The starting design was a 66-residue minibinder with two main helices, modelled against a histidine kinase sequence from Litorimonas.

Target: MSLRSVIRQNPNPLPVALPHDFLDEVVSKMVETGRNAVIVMESGTILRGIITDHDIIRAVHKTQSLGRSIESSKASDWMSHNVVTCDVSAKLNEVLKLMGRHKIRHIVAMDAGKPTAIISIRDILSKMHEQDELEVKVLRDLARSARVADVA

Starting design: MSKKEAKKLILKLLPRAIKDYSEFIKEFKKSPSSDDDDDDDLQEQYDQYKEQKEFIKKVLEDLRKS

A model of the two together, with the target as the first chain:
């Protein structure tokens, strides 16, 4: 079972921001789409980074400690440059292993060299559970290998 | 957007994140009597998610006061 099957279930698979977009606009995209991550693209083709809900929370915490607010921060100020990508043909088990090794909860799915979706560990686990291939124990074991998602 | 508008959106996002961590905690919850090696890793994951949930709650509380 491949990453492509997970993408087909998502009506809003790839929220995008520009590096100069304000962080409050990025938050607006997350709220409106229901997605917990946004990629940062330059010139429509250059993947510069990724911003997750956890990055937003860290930004709010930091700016509060400085007596500031996030609305003047830019996407490029808070994005993670460590963007892990995977081809849409990749097997879900291999994607979970990749996420565990990189200690991430989100990856960018690539189709013919283009970003096509942001996929969370929850998206993958939900798909695998739906297909009756995994017991609760197996899902727990896979999620354990990816537990460093809190680093984001 | 304005500072007030941005705060309103963030106040929608943080409870959603707290809910996600609550669901992850339920997924990884362990029996107190378990002593399997897998159980130690599950306990560590459980503790990390609880810690992150509490952090987000603190940020939310502080934001509401500001």
């Amino acid at each position: 079972m491949s990453l492509r099957s997970v993408i087909r279930q998502n009506p809003n698979p790839l929220p995008v921001a520009l590096p100069h977009d304000f962080l409050d606009e990025v938050v607006s995209k997350m709220v409106e789409t229901g997605r917990n991550a946004v990629i940062v693209m330059e010139s429509g083709t250059i993947l510069r980074g990724i911003i997750t809900d956890h990055d937003i929370i860290r930004a709010v915490h930091k700016t509060q400690s400085l007596g500031r607010s996030i609305e003047s921060s830019k996407a490029s100020d808070w994005m993670s440059h460590n963007v892990v990508t995977c081809d849409v043909s990749a097997k879900l088990n291999e994607v979970l292993k990749l996420m565990g090794r990189h200690k991430i909860r989100h990856i960018v799915a690539m189709d013919a060299g283009k970003p096509t979706a942001i996929i969370s560990i929850r998206d993958i686990l939900s798909k695998m559970h739906e297909q009756d291939e995994l017991e609760v124990k197996v899902l727990r074991d896979l999620a354990r290998s990816a537990r460093v998602a809190d680093v984001a | 957007m304005s500072k007030k508008e941005a705060k309103k959106l963030i106040l929608k996002l943080l409870p959603r994140a707290i809910k996600d961590y609550s669901e992850f905690i339920k997924e990884f919850k362990k029996s107190p009597s378990s002593d399997d090696d897998d159980d130690d890793d599950l306990q560590e994951q459980y503790d990390q998610y609880k810690e992150q949930k509490e952090f987000i709650k603190k940020v939310l509380e502080d934001l509401r006061k500001s």

Binder I10, L13, L14, F55, I56 and V59 covered a largely hydrophobic target patch around M30, I56, I57 and V60. Binder R16 hydrogen-bonded to the target's M30 and R35 backbone and to N36, while acidic residues on helix 2 paired with target R144 and R147.

All structures and binding outcomes here were computed, not measured. Each variant carried replacements in the template, the best binder up to that point.

## Variant 1

With Y49L and D62E, predicted binding held steady, and the template was kept. Both sites were on helix 2. The leucine rested on target V148, whereas the tyrosine had met D150, and the longer acid only grazed the target.

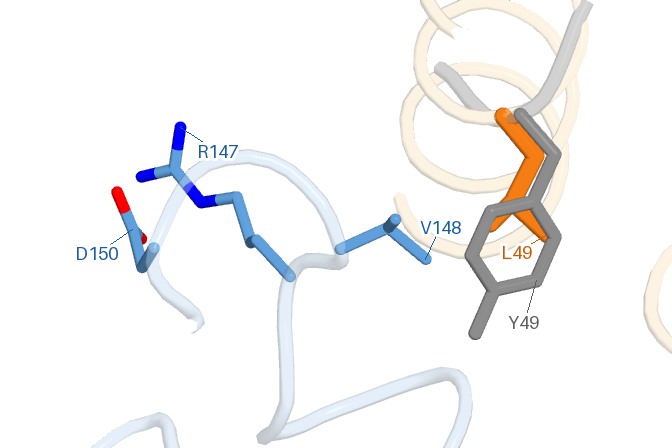
Y49L near target R147, V148 and D150, with the old side chain gray, the new one orange and target residues blue. These views use one predicted model apiece and draw its polar contacts as dashes; the discussion ignores those that don't recur across predictions.

## Variant 2

Introducing R16H and F55L severely impaired predicted binding, leaving no reliable pose. Histidine probably could not reach the target backbone as arginine had, and leucine offered less surface to target I57 and H61. Either could have been responsible.

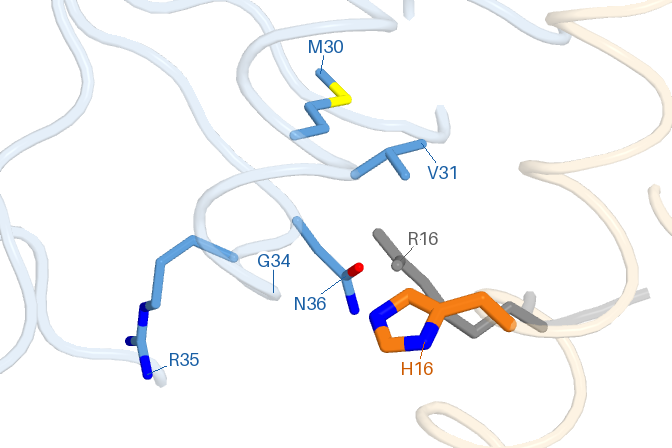
R16H near target M30, G34, R35 and N36.

## Variant 3

For K12D, R16E, F24L and D38E, binding was expected to be far weaker than the template's. The complex could not be modelled confidently. On helix 1, K12 had lain against target V31, and glutamate at 16 could not donate arginine's hydrogen bonds to backbone carbonyls.

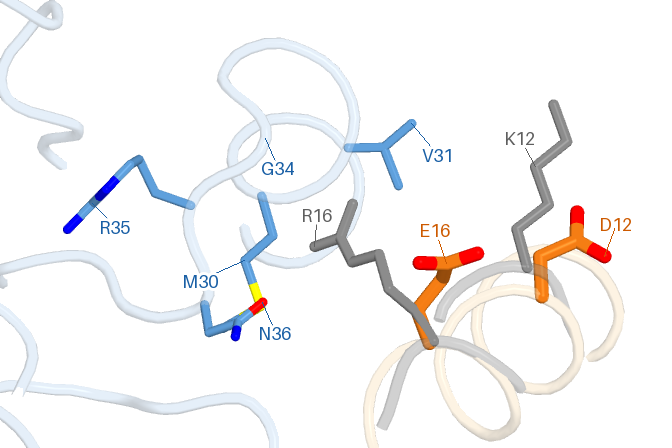
R16E and K12D near target M30, V31, R35 and N36.

## Variant 4

F28Q with E44D was predicted to make binding much weaker, with no dependable placement. The shorter acid may have strained the salt bridge to target R147. Binder F28 had no stable target contact, so the contacts did not explain any part it played.

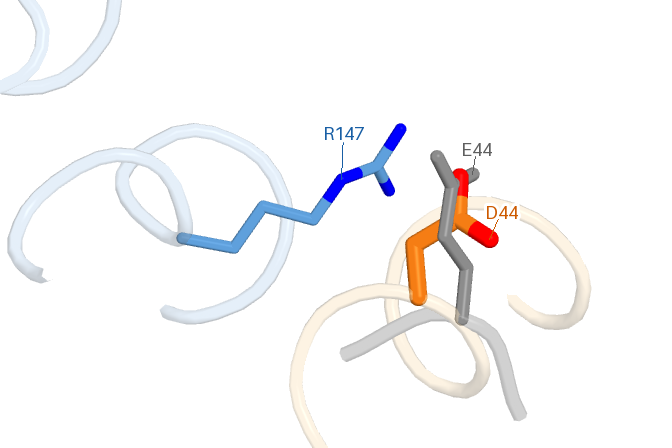
E44D near target R147, overlaid on the template's pose.

## Variant 5

In the presence of K3M, R16I, E23L and L42Q, modelled binding appeared greatly diminished and the pose uncertain. Nonpolar side chains could supply neither R16's hydrogen bonds nor E23's salt bridge to target R122. K3 had rested on target S69 and E71.

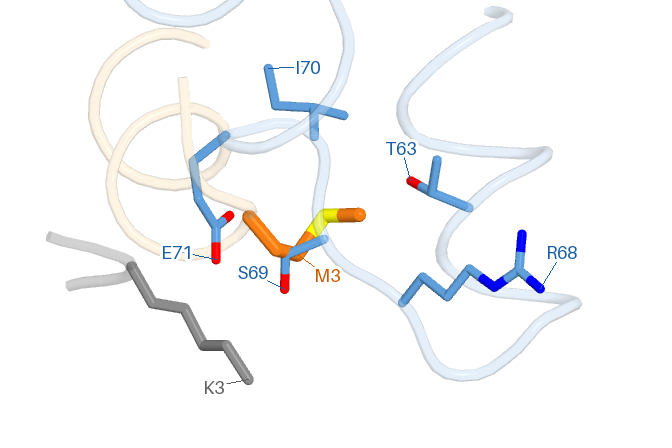
K3M near target S69, I70 and E71, overlaid on the template's pose.

## Variant 6

With L13A, Y21G, Y49Q and L63I in place, the binder was predicted to bind far worse and found no convincing position. Alanine removed most of the side chain covering target M30, D53 and I56, and glycine may have loosened helix 1.

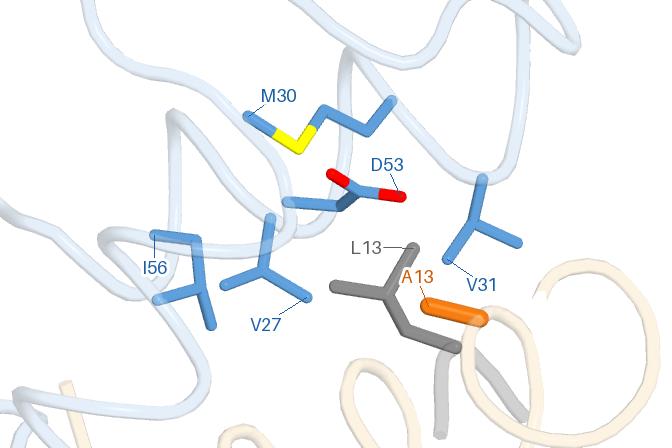
L13A near target M30, D53 and I56, overlaid on the template's pose.

## Variant 7

For F24W and E44L, predicted binding was level, so the template stood. Tryptophan packed against target R105, which phenylalanine had only brushed, while leucine gave up the salt bridge to target R147. Either these changes offset each other or neither mattered much.

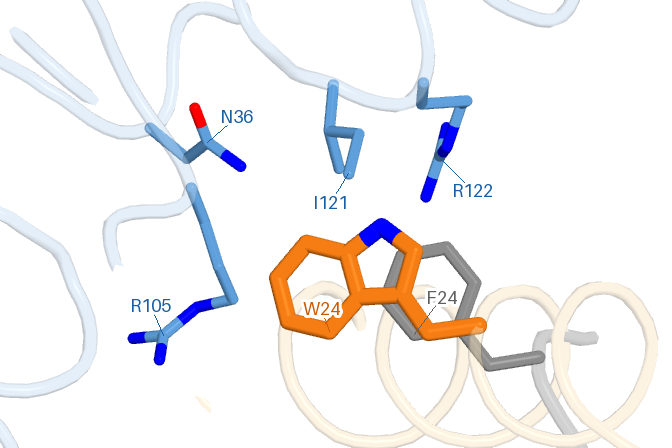
F24W near target R105, I121 and R122.

## Variant 8

Introducing R16K, Y21F, D41A and Q45F sharply impaired predicted binding, and no credible pose emerged. Lysine kept the charge but lacked arginine's branched array of hydrogen-bond donors. Alanine also removed binder D41's salt bridges to target R144 and R147, so the cause remained ambiguous.

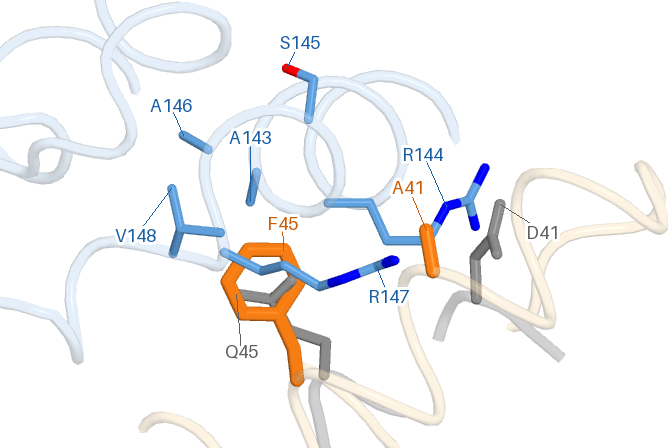
Q45F and D41A near target A143, R144 and R147, overlaid on the template's pose.

## Variant 9

For F28P and F55L, binding was expected to be much weaker, without a settled pose. Proline probably disrupted the end of helix 1, and leucine removed the ring lying on target I57 and H61. As in variant 2, F55L was not isolated.

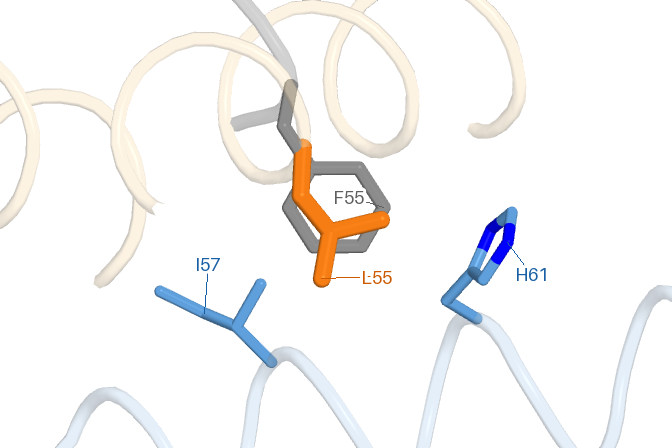
F55L near target I57 and H61.

## Variant 10

A6L, L9A, I10D and D38N were predicted to weaken binding greatly, leaving its geometry unresolved. Aspartate put a charge where isoleucine had met target V27, V60 and I70, a likely penalty. Asparagine also neutralized the partner of target R144.

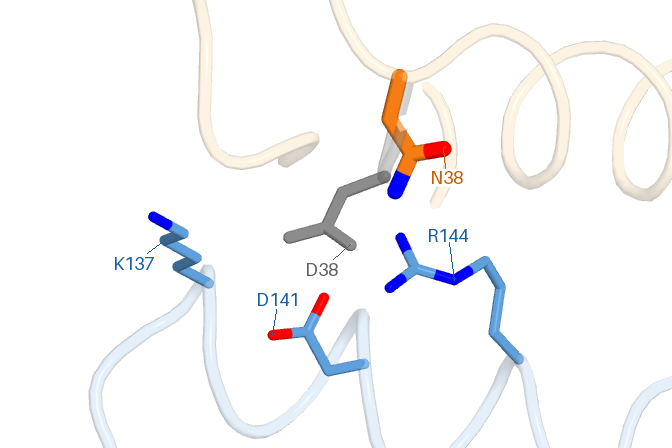
D38N near target K137, D141 and R144, overlaid on the template's pose.

## Variant 11

In the presence of D20G, Y21W, F55H and L63Q, modelled binding fell steeply and no pose was trustworthy. Glycine removed the side chain bonded to target N36, and histidine offered target I57 a more polar ring. Both were plausible contributors.

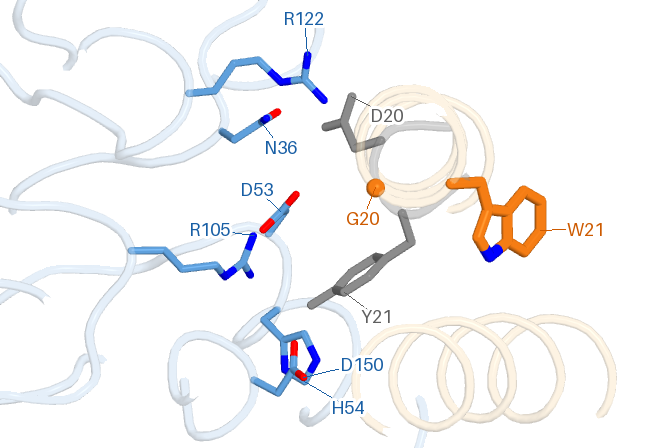
Y21W and D20G near target N36, D53, H54 and R105, overlaid on the template's pose.

## Variant 12

With F24E and S34K in place, the binder was predicted to bind better, and this became the template. Where phenylalanine had made only glancing contact, glutamate formed a salt bridge with target R105 and packed against I121 and R122.

The pose shifted. Binder E27, K30 and Y49 gained contacts with target L125, H129 and R105, respectively, while binder E23 lost its salt bridge to target R122. Loop position 34 had no lasting contact before or after, so charge pairing at 24 was the likelier explanation, though it was not tested alone.

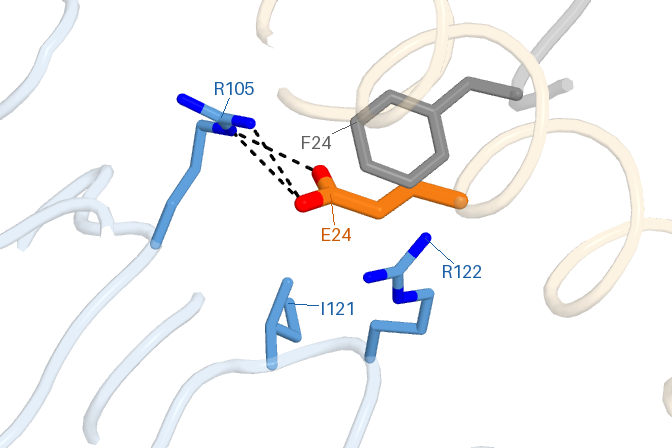
F24E near target R105, I121 and R122.

## Variant 13

For Q45L and L63V, predicted binding improved, and both were carried forward. Leucine lost glutamine's hydrogen bond to the target I104 backbone but stayed against target K103, whose aliphatic stem may suit a nonpolar neighbor. Valine remained peripheral, and binder F28 gained contact with target I121.

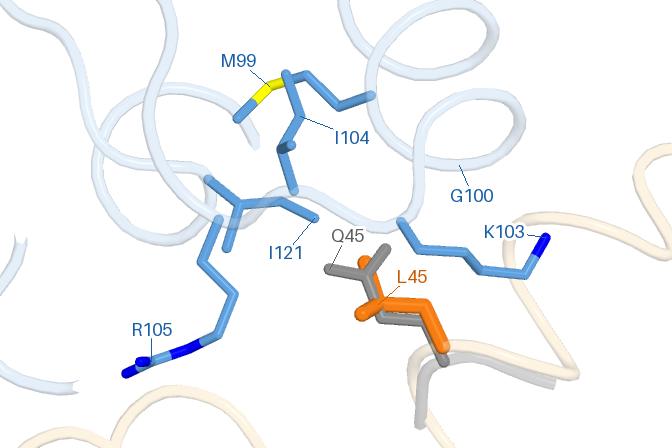
Q45L near target K103, I104 and I121.

## Variant 14

Introducing S31V and D62E had little effect on predicted binding, and neither was adopted. The loop valine packed against target L125, whereas serine had skimmed H129. Glutamate reached far enough to hydrogen-bond to target H61, but these edge contacts brought no evident net gain.

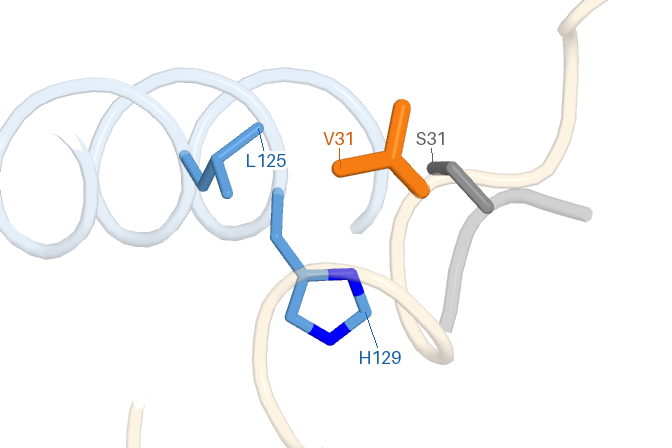
S31V near target L125 and H129.

## Variant 15

For Y21R, I56V, V59E and V63I, binding was expected to be far weaker, with no reliable pose. Arginine placed a like charge where tyrosine had hydrogen-bonded to target R105. Glutamate brought charge to valine's site against target I57, V60 and H61. Both seemed poor chemical matches.

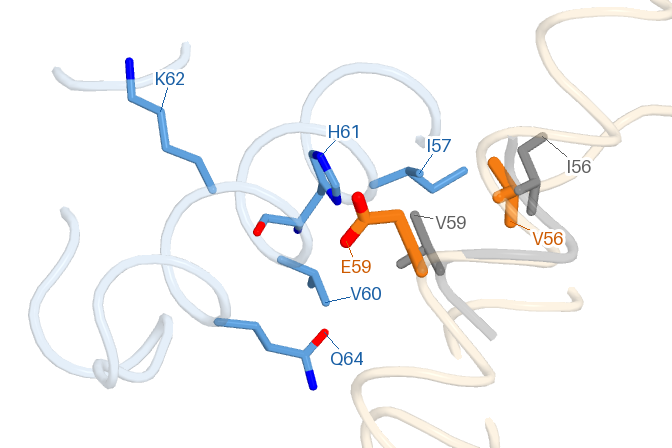
V59E and I56V near target I57, V60 and H61, overlaid on the template's pose.

## Variant 16

L9Y with L14M was predicted to make binding neither stronger nor weaker, and the template was retained. Tyrosine kept the contacts with target S28 and V31 and added a hydrogen bond to E32, while methionine still covered target I57. Binder L13 gained target V31, but binder R16 lost its bond to target N36.

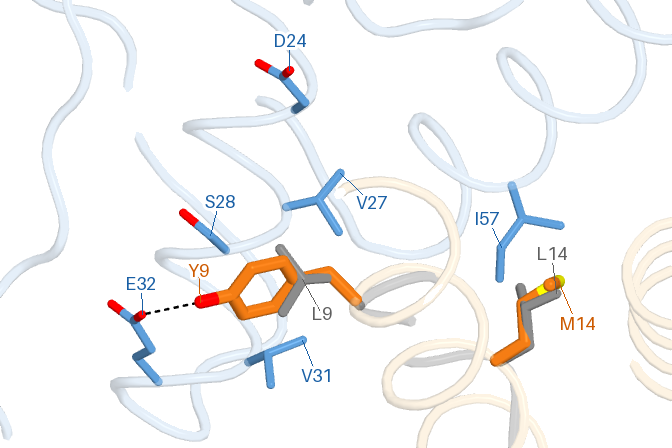
L9Y and L14M near target S28, V31, E32 and I57.

## Variant 17

In the presence of I10T, R16Y, L45Y and Q52L, modelled binding appeared greatly diminished and the binder could not be placed confidently. The replacements removed R16's hydrogen-bonding group and the amide through which Q52 engaged target H54. Tyrosine may also have crowded target K103.

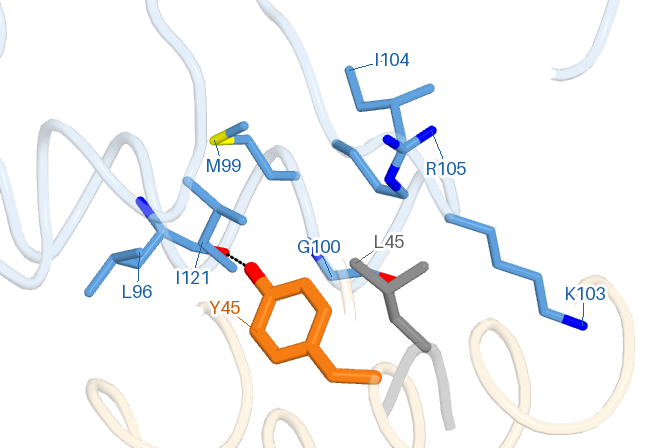
L45Y near target G100, K103 and I121, overlaid on the template's pose.

## Variant 18

With D20N, Y49L, Q52R and I56A in place, the binder was predicted to bind better, giving a new template. Asparagine removed a negative charge near target D53 and hydrogen-bonded to R122 instead of N36. Arginine kept the bond to target H54 and added packing, despite lying near positive R105. Leucine and alanine retained contact with target R105 and I57, respectively.

Binder A17, L45 and F55 gained contacts with target D53, I121 and R58, while binder L13, E24 and L42 lost some packing. Relief of repulsion may have helped, but no replacement could be credited alone.

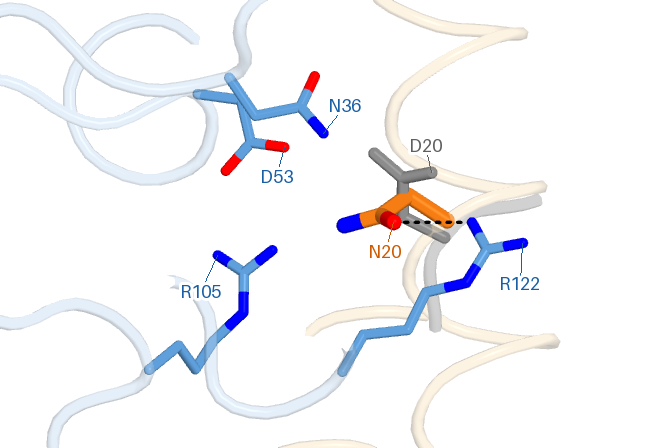
D20N near target N36, D53, R105 and R122.

## Variant 19

For I10Q and Q43L, predicted binding was steady, and the template stayed. Glutamine on helix 1 kept contact with target V60 but lost I70, suggesting tolerance of a neutral polar side chain. Position 43 had no persistent target contact in either form.

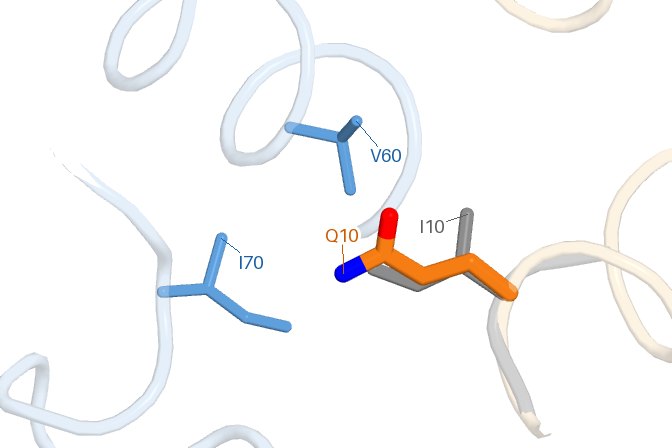
I10Q near target V60 and I70.

## Final design and target preferences

Variant 18 was the best overall, with a confidently modelled interface and predicted binding far better than the start's. It carried D20N, F24E, S34K, Q45L, Y49L, Q52R, I56A and L63V.

Final design: MSKKEAKKLILKLLPRAIKNYSEEIKEFKKSPSKDDDDDDDLQELYDQLKERKEFAKKVLEDVRKS

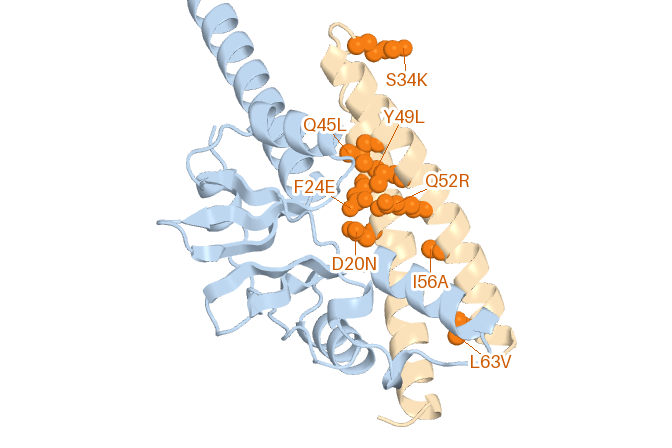
The whole final complex, with the target pale blue, the binder pale orange and side chains differing from the start as orange spheres.

The predictions favored nonpolar binder residues at 13, 14, 55 and 59 over target M30, I56, I57 and V60, with alanine sufficient at 56 and some latitude at 9 and 10. They also favored arginine at 16 against the backbone of target M30 and R35. Every variant replacing R16 or F55 fared far worse, although each carried other changes.

Around target R105, I121 and R122, the preferred binder offered glutamate at 24, tyrosine at 21, a neutral amide at 20 and leucines at 45 and 49. Binder R52 hydrogen-bonded to target H54, and the acids at 38, 41 and 44 paired with target K97 and K103 in the final pose.

With the caveat that replacements were always tested together, the predictions argued against charges at binder positions 10 and 59, a positive residue at 21, and glycine or proline within helix 1.